Designing a minibinder against an Oceanobacillus flagellar protein

A lone tryptophan stands on one helix of the target, a flagellar protein from Oceanobacillus. Around it lie hydrophobic side chains from a second helix and nearby loops, bordered by charged residues. The binder is a three-helix protein of 78 residues. All structures and binding effects described here are computed, and none has been measured.

Target: MREIVRNCRLCQESMDNSPFMLCQTCLKESEQVWNFIKKNPFVSIKDISVATEVSFEKVERMINFGKERQQRVVNRE

Starting binder: SLEEEWREILEMMEEAKEIREEAREKGKEELAMEASGLYHFIKSRIEKAESPKEVIDIPLFLEFLLNMLIDEYDKLLS

Folding the sequences together gives this model.
Amino acid sequence: MREIVRNCRLCQESMDNSPFMLCQTCLKESEQVWNFIKKNPFVSIKDISVATEVSFEKVERMINFGKERQQRVVNRE
Amino acid sequence: SLEEEWREILEMMEEAKEIREEAREKGKEELAMEASGLYHFIKSRIEKAESPKEVIDIPLFLEFLLNMLIDEYDKLLS
């Protein structure tokens, strides 16, 4: 059996036995954050952080990742 | 709508599958493994769902995961 070790893209900690780009903790937190946003689409990052108990900085990274991707596509030269 | 969100989830599953196949074709085994992981994650959620609501509550989460995968894949297309 081969183990693949990678760094989580959100928290930068090493990941063991994870098939994704996120460790298990960040994967669970991301699901909670995005599910909350789906049900509450007009909330602030602060509101999300309080409701999910995910740190403000981590919620900000989750949301900004999507914005950076979208901006790169639109504004390439 | 419930039908549109369901279709979006199936499309994301297919896109992950396509990324897996292209990564394998280019010899990018780590990316192929990550794409396979997302494909099977979505497939498992669909198969375990007792109702469409269990699946349609996570499309933003799935889109987030897929966008990370696509970001890595786009580096291969340049």

The tryptophan is target W34, and it faces binder helix 3. Every substitution is made in the binder, and each mutant is built from and compared with the best design so far.

1. G37A replaces a helix 2 glycine that grazes target P19 and F20, and D74N a helix 3 aspartate with no lasting contact. With both, binding is predicted to improve, and both are kept. A37 rests against P19 and F20, while N74 hydrogen-bonds to the backbone of target Q71 and V73. The added methyl may fill a gap, and the amide can donate hydrogen bonds that a carboxylate cannot, but their contributions are not separated.

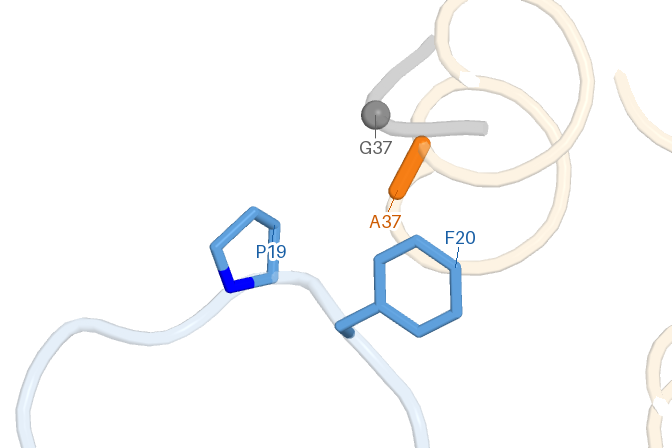
G37A beside target P19 and F20, with the old side chain gray, the new one orange and target residues blue. Throughout, dashed lines are the polar contacts of just the one model drawn; the description keeps to bonds found in a majority of the models.

2. F61L shrinks a helix 3 side chain lying against target L27, S30, E31 and W34. Predicted binding is about unchanged, and the mutant is set aside. Leucine keeps all but L27, which binder F41 now reaches, so an aromatic ring seems unnecessary at 61.

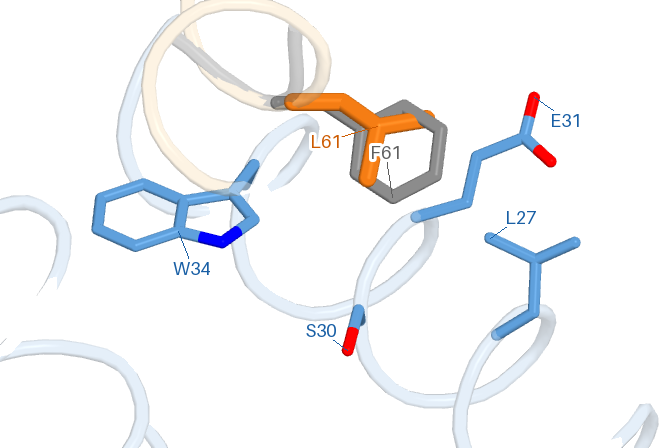
F61L with target L27, S30, E31 and W34.

3. I19Q in helix 1 and Y73D in helix 3 replace residues that touch target R72, and S78W enlarges the free C-terminal residue. The predicted effect is strongly unfavorable. No reliable complex emerges, so there are no new contacts to read. Removing nonpolar surface around the arginine is one possible cause.

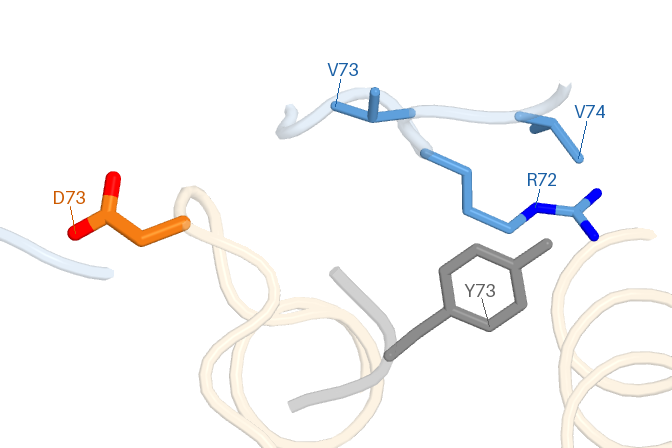
Y73D, overlaid on the earlier design's pose, with target R72, V73 and V74.

4. F64I alters the helix 3 residue nestled among target L10, L22, S30, W34, M62 and F65. It comes with L69Y, at a contact with target M21, and S78W. This mutant's predicted binding is far weaker, and its placement is uncertain. A shorter, branched isoleucine may fill the pocket poorly, though either other substitution could contribute.

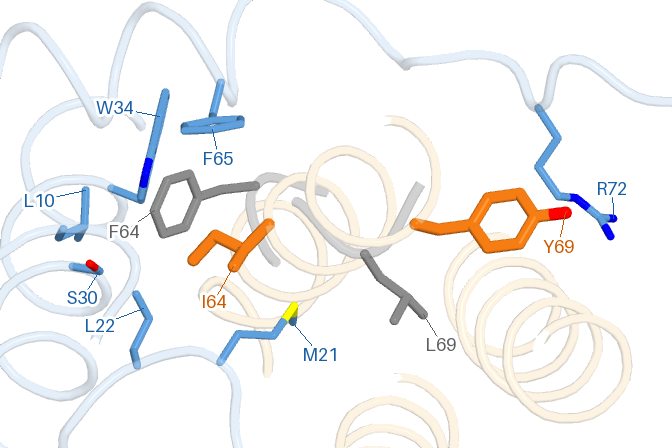
F64I and L69Y, overlaid on the earlier design's pose, with target L10, M21, W34 and F65.

5. E5W replaces a helix 1 salt bridge to target K38, M33L a helix 2 contact with target R6 and P19, and N74F the amide bound to the target backbone. Together they are likely to make binding poorer. W5 finds no stable partner, L33 only brushes the target, and F74 grazes target R69 instead of holding Q71 and V73. Binder N67 also loses its hydrogen bond to target F65. The added hydrophobic bulk apparently fails to repay the lost polar contacts.

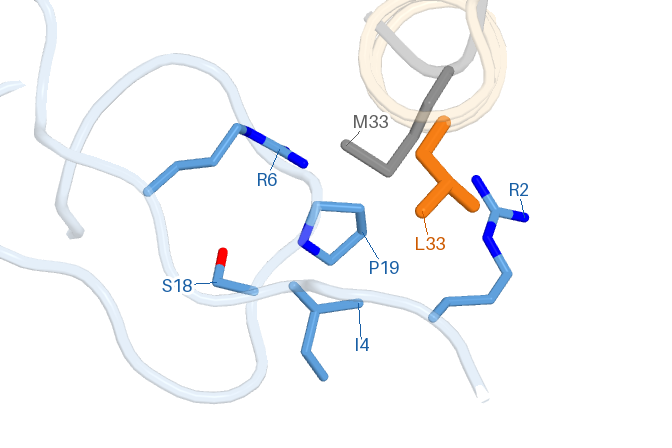
M33L near target I4, R6 and P19.

6. D57M replaces a helix 3 aspartate that lightly touches target N35 and K38. Computed binding stays about level, and the change is not kept. The methionine makes no persistent contact, suggesting that neither side chain contributes much in this setting.

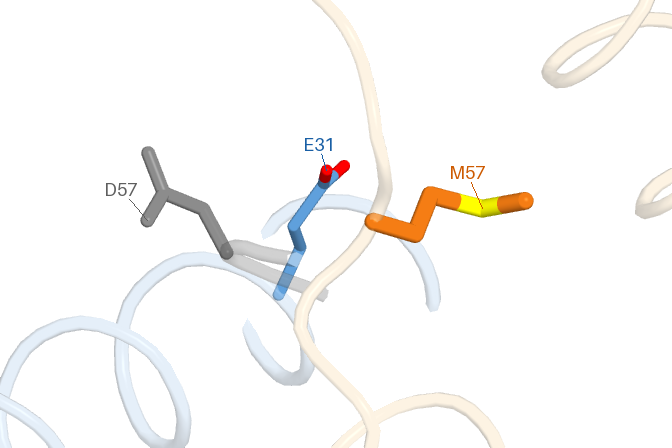
D57M near target E31, with the old binder overlaid on the new pose.

7. F41Y adds a hydroxyl to the helix 2 ring against target F20. It is combined with D57M, near target N35 and K38, and F61L, beside target W34. The predicted effect is favorable, and all three are carried forward. Y41 spans F20 and L27, M57 now lies along N35, K38 and K39, and L61 keeps S30, E31 and W34. Since D57M and F61L were each neutral alone, the gain probably comes from the tyrosine or from the combination.

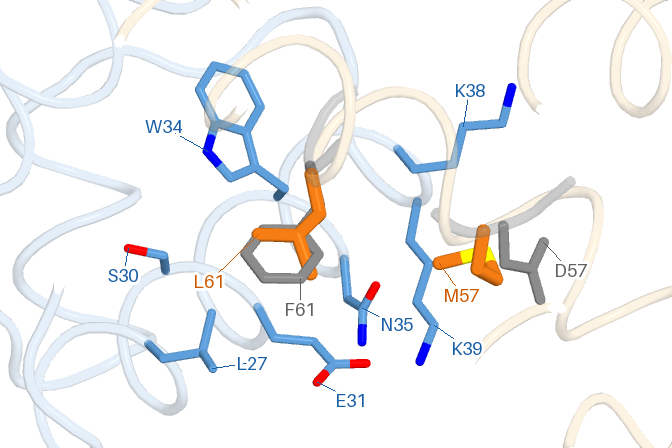
F61L and D57M with target L27, W34, N35, K38 and K39.

8. F64Y adds a hydroxyl in the pocket by target W34. N67Q lengthens a helix 3 amide that hydrogen-bonds to the backbone of target F65, E68 and Q70, and Y73F removes a hydroxyl beside target R72. Predicted binding is far weaker, with no dependable binding mode. Burying a hydroxyl or displacing the amide could each be costly.

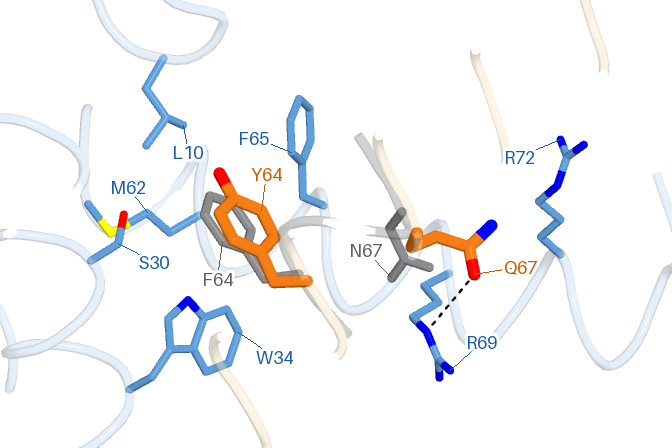
F64Y and N67Q with target L10, W34, M62, F65 and R69.

9. E5Q neutralizes a residue now only grazing target K38, M57E puts an acid against target N35, K38 and K39, and L69F enlarges the contact with target M21. Binding is expected to be much poorer. Q5 and F69 keep their predecessors' partners, E57 only skims N35 and K38, and binder E15 and S78 lose nonpolar contact with target R72 and V73. These modest shifts do not explain so large a drop.

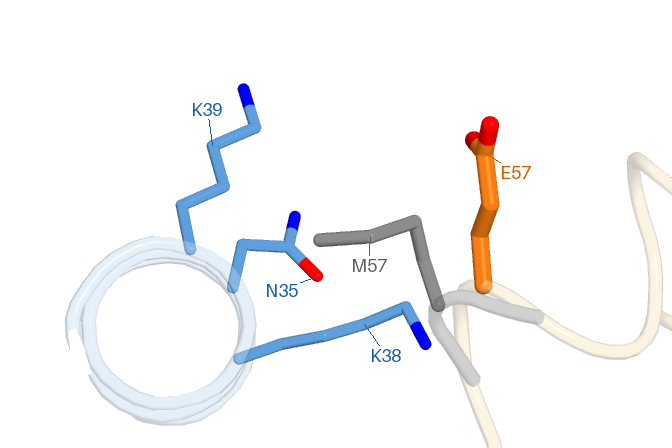
M57E with target N35, K38 and K39.

10. R45L replaces the helix 2 arginine paired with target E31, and D71E lengthens a helix 3 acid against target F65. The pair is predicted to weaken binding. L45 has no lasting contact, whereas E71 still meets F65, making the lost salt bridge the likelier cause.

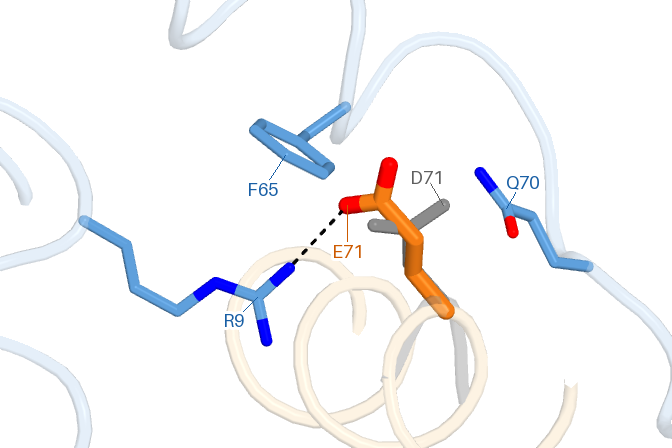
D71E with target R9, F65 and Q70.

11. F64S, on its own, puts a small polar residue in the pocket lined by target L10, L22, S30, W34, M62 and F65. The computed effect is strongly unfavorable. Serine reaches only W34, and binder D71 loses F65. This loss belongs to position 64, and probably reflects a hydrophobic pocket left empty.

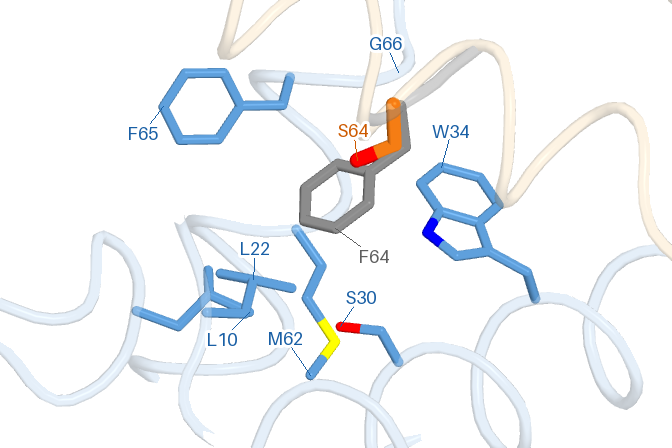
F64S among target L10, L22, W34, M62 and F65.

12. Y73D replaces the ring against target R72, and N74D reverts the amide bound to target Q71 and V73. This mutant's predicted binding is weaker. Neither aspartate holds a contact, and binder E15 and E18 in helix 1 lose their salt bridges to R72. Extra negative charge seems a poor substitute for the ring and amide that may hold this loop in place.

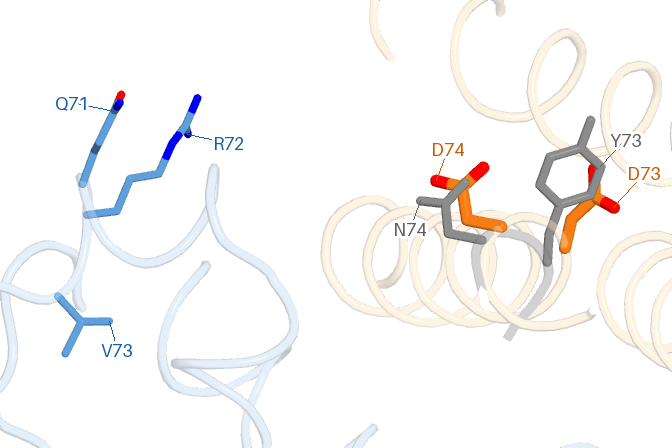
N74D and Y73D with target Q71, R72 and V73.

13. M33R puts a charge against target I4 and P19, R45K changes the partner of target E31, and Y73F alters the ring at target R72. With these, binding is likely to be poorer. K45 keeps the salt bridge and F73 its contact, but R33 only brushes I4 and P19, and binder M57 and N67 lose some contact. Arginine may suit a nonpolar patch near target R6 poorly, although it is not tested alone.

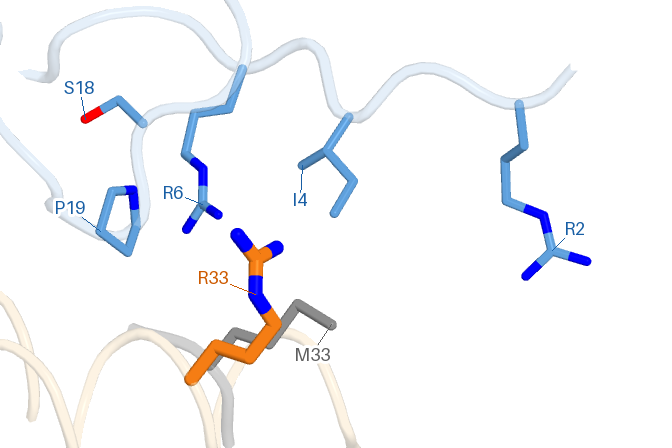
M33R near target I4, R6 and P19.

14. M12L changes a helix 1 residue grazing target R69. In helix 2, E34D shortens the acid that pairs with target R6 and touches M21, and L38G removes the side chain against target F20. The computation predicts much weaker binding and gives no trustworthy complex. Aspartate may fall short of R6, and glycine may both uncover F20 and loosen the helix.

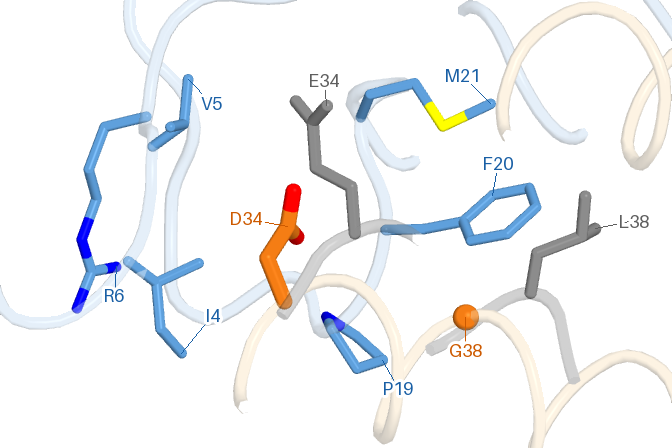
E34D and L38G with target R6, P19, F20 and M21.

15. I58L changes a helix 3 residue with no sustained target contact. The predicted effect is favorable, and it is kept. L58 makes no such contact either, so the interface offers no explanation. Leucine's greater preference for helices, or better packing within the binder, might be responsible.

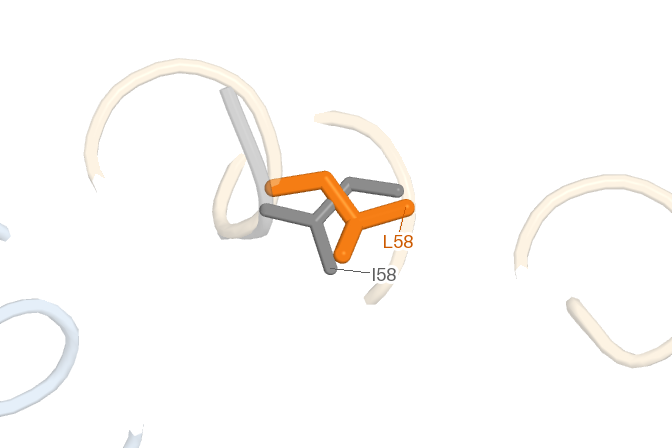
I58L, with no target residue close enough to be drawn.

16. I56S replaces a helix 3 residue grazing target K38, and D71E again lengthens the acid by target F65. Predicted binding is on par with the best design so far, which stands. Both contacts persist, and binder E5 regains its salt bridge to K38. This tolerance of E71 further implicates R45L in mutant 10.

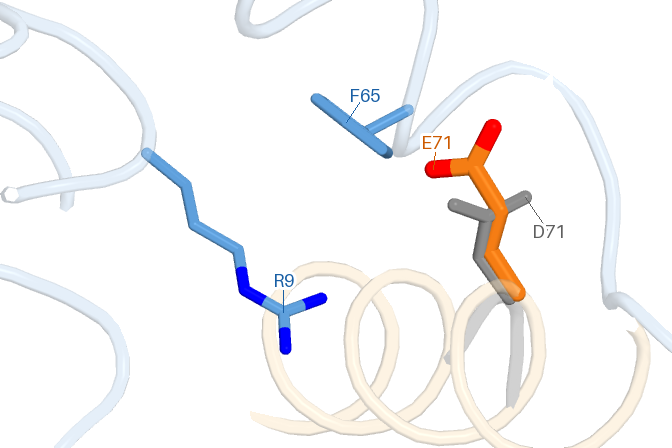
D71E with target R9 and F65.

The best design overall is mutant 15, carrying G37A, F41Y, D57M, I58L, F61L and D74N. Its interface is modelled with confidence, and its predicted binding is far better than the starting binder's.

Final binder: SLEEEWREILEMMEEAKEIREEAREKGKEELAMEASALYHYIKSRIEKAESPKEVIMLPLLLEFLLNMLIDEYNKLLS

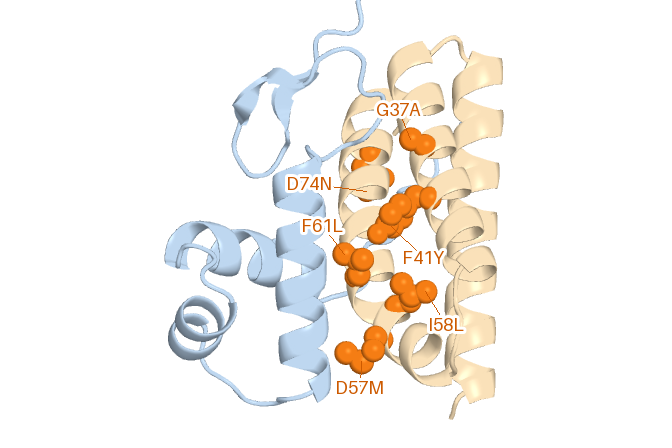
The final complex, with the target pale blue, the binder pale orange and side chains that differ from the start as orange spheres.

The predictions favor a hydrophobic center on binder helix 3, above all phenylalanine at 64 in the pocket by target W34, M62 and F65. Binder L60, M68 and either leucine or phenylalanine at 61 surround it. On helix 2, they favor small A37 with L38 and Y41 covering target P19, F20 and L27. Methionine at 57 and leucine at 58 complete the preferred set.

At the rim, the favored design pairs binder E34 with target R6 and binder R45 with target E31. It holds the target's C-terminal loop through the amides of N67 and N74, with a ring at 73 and acids at 15 and 18 meeting target R72. The clearest thing to avoid is a small polar residue at 64. Evidence from combined substitutions also argues against other replacements there, aspartates at 73 and 74, losing the positive charge at 45, and trimming 34 and 38.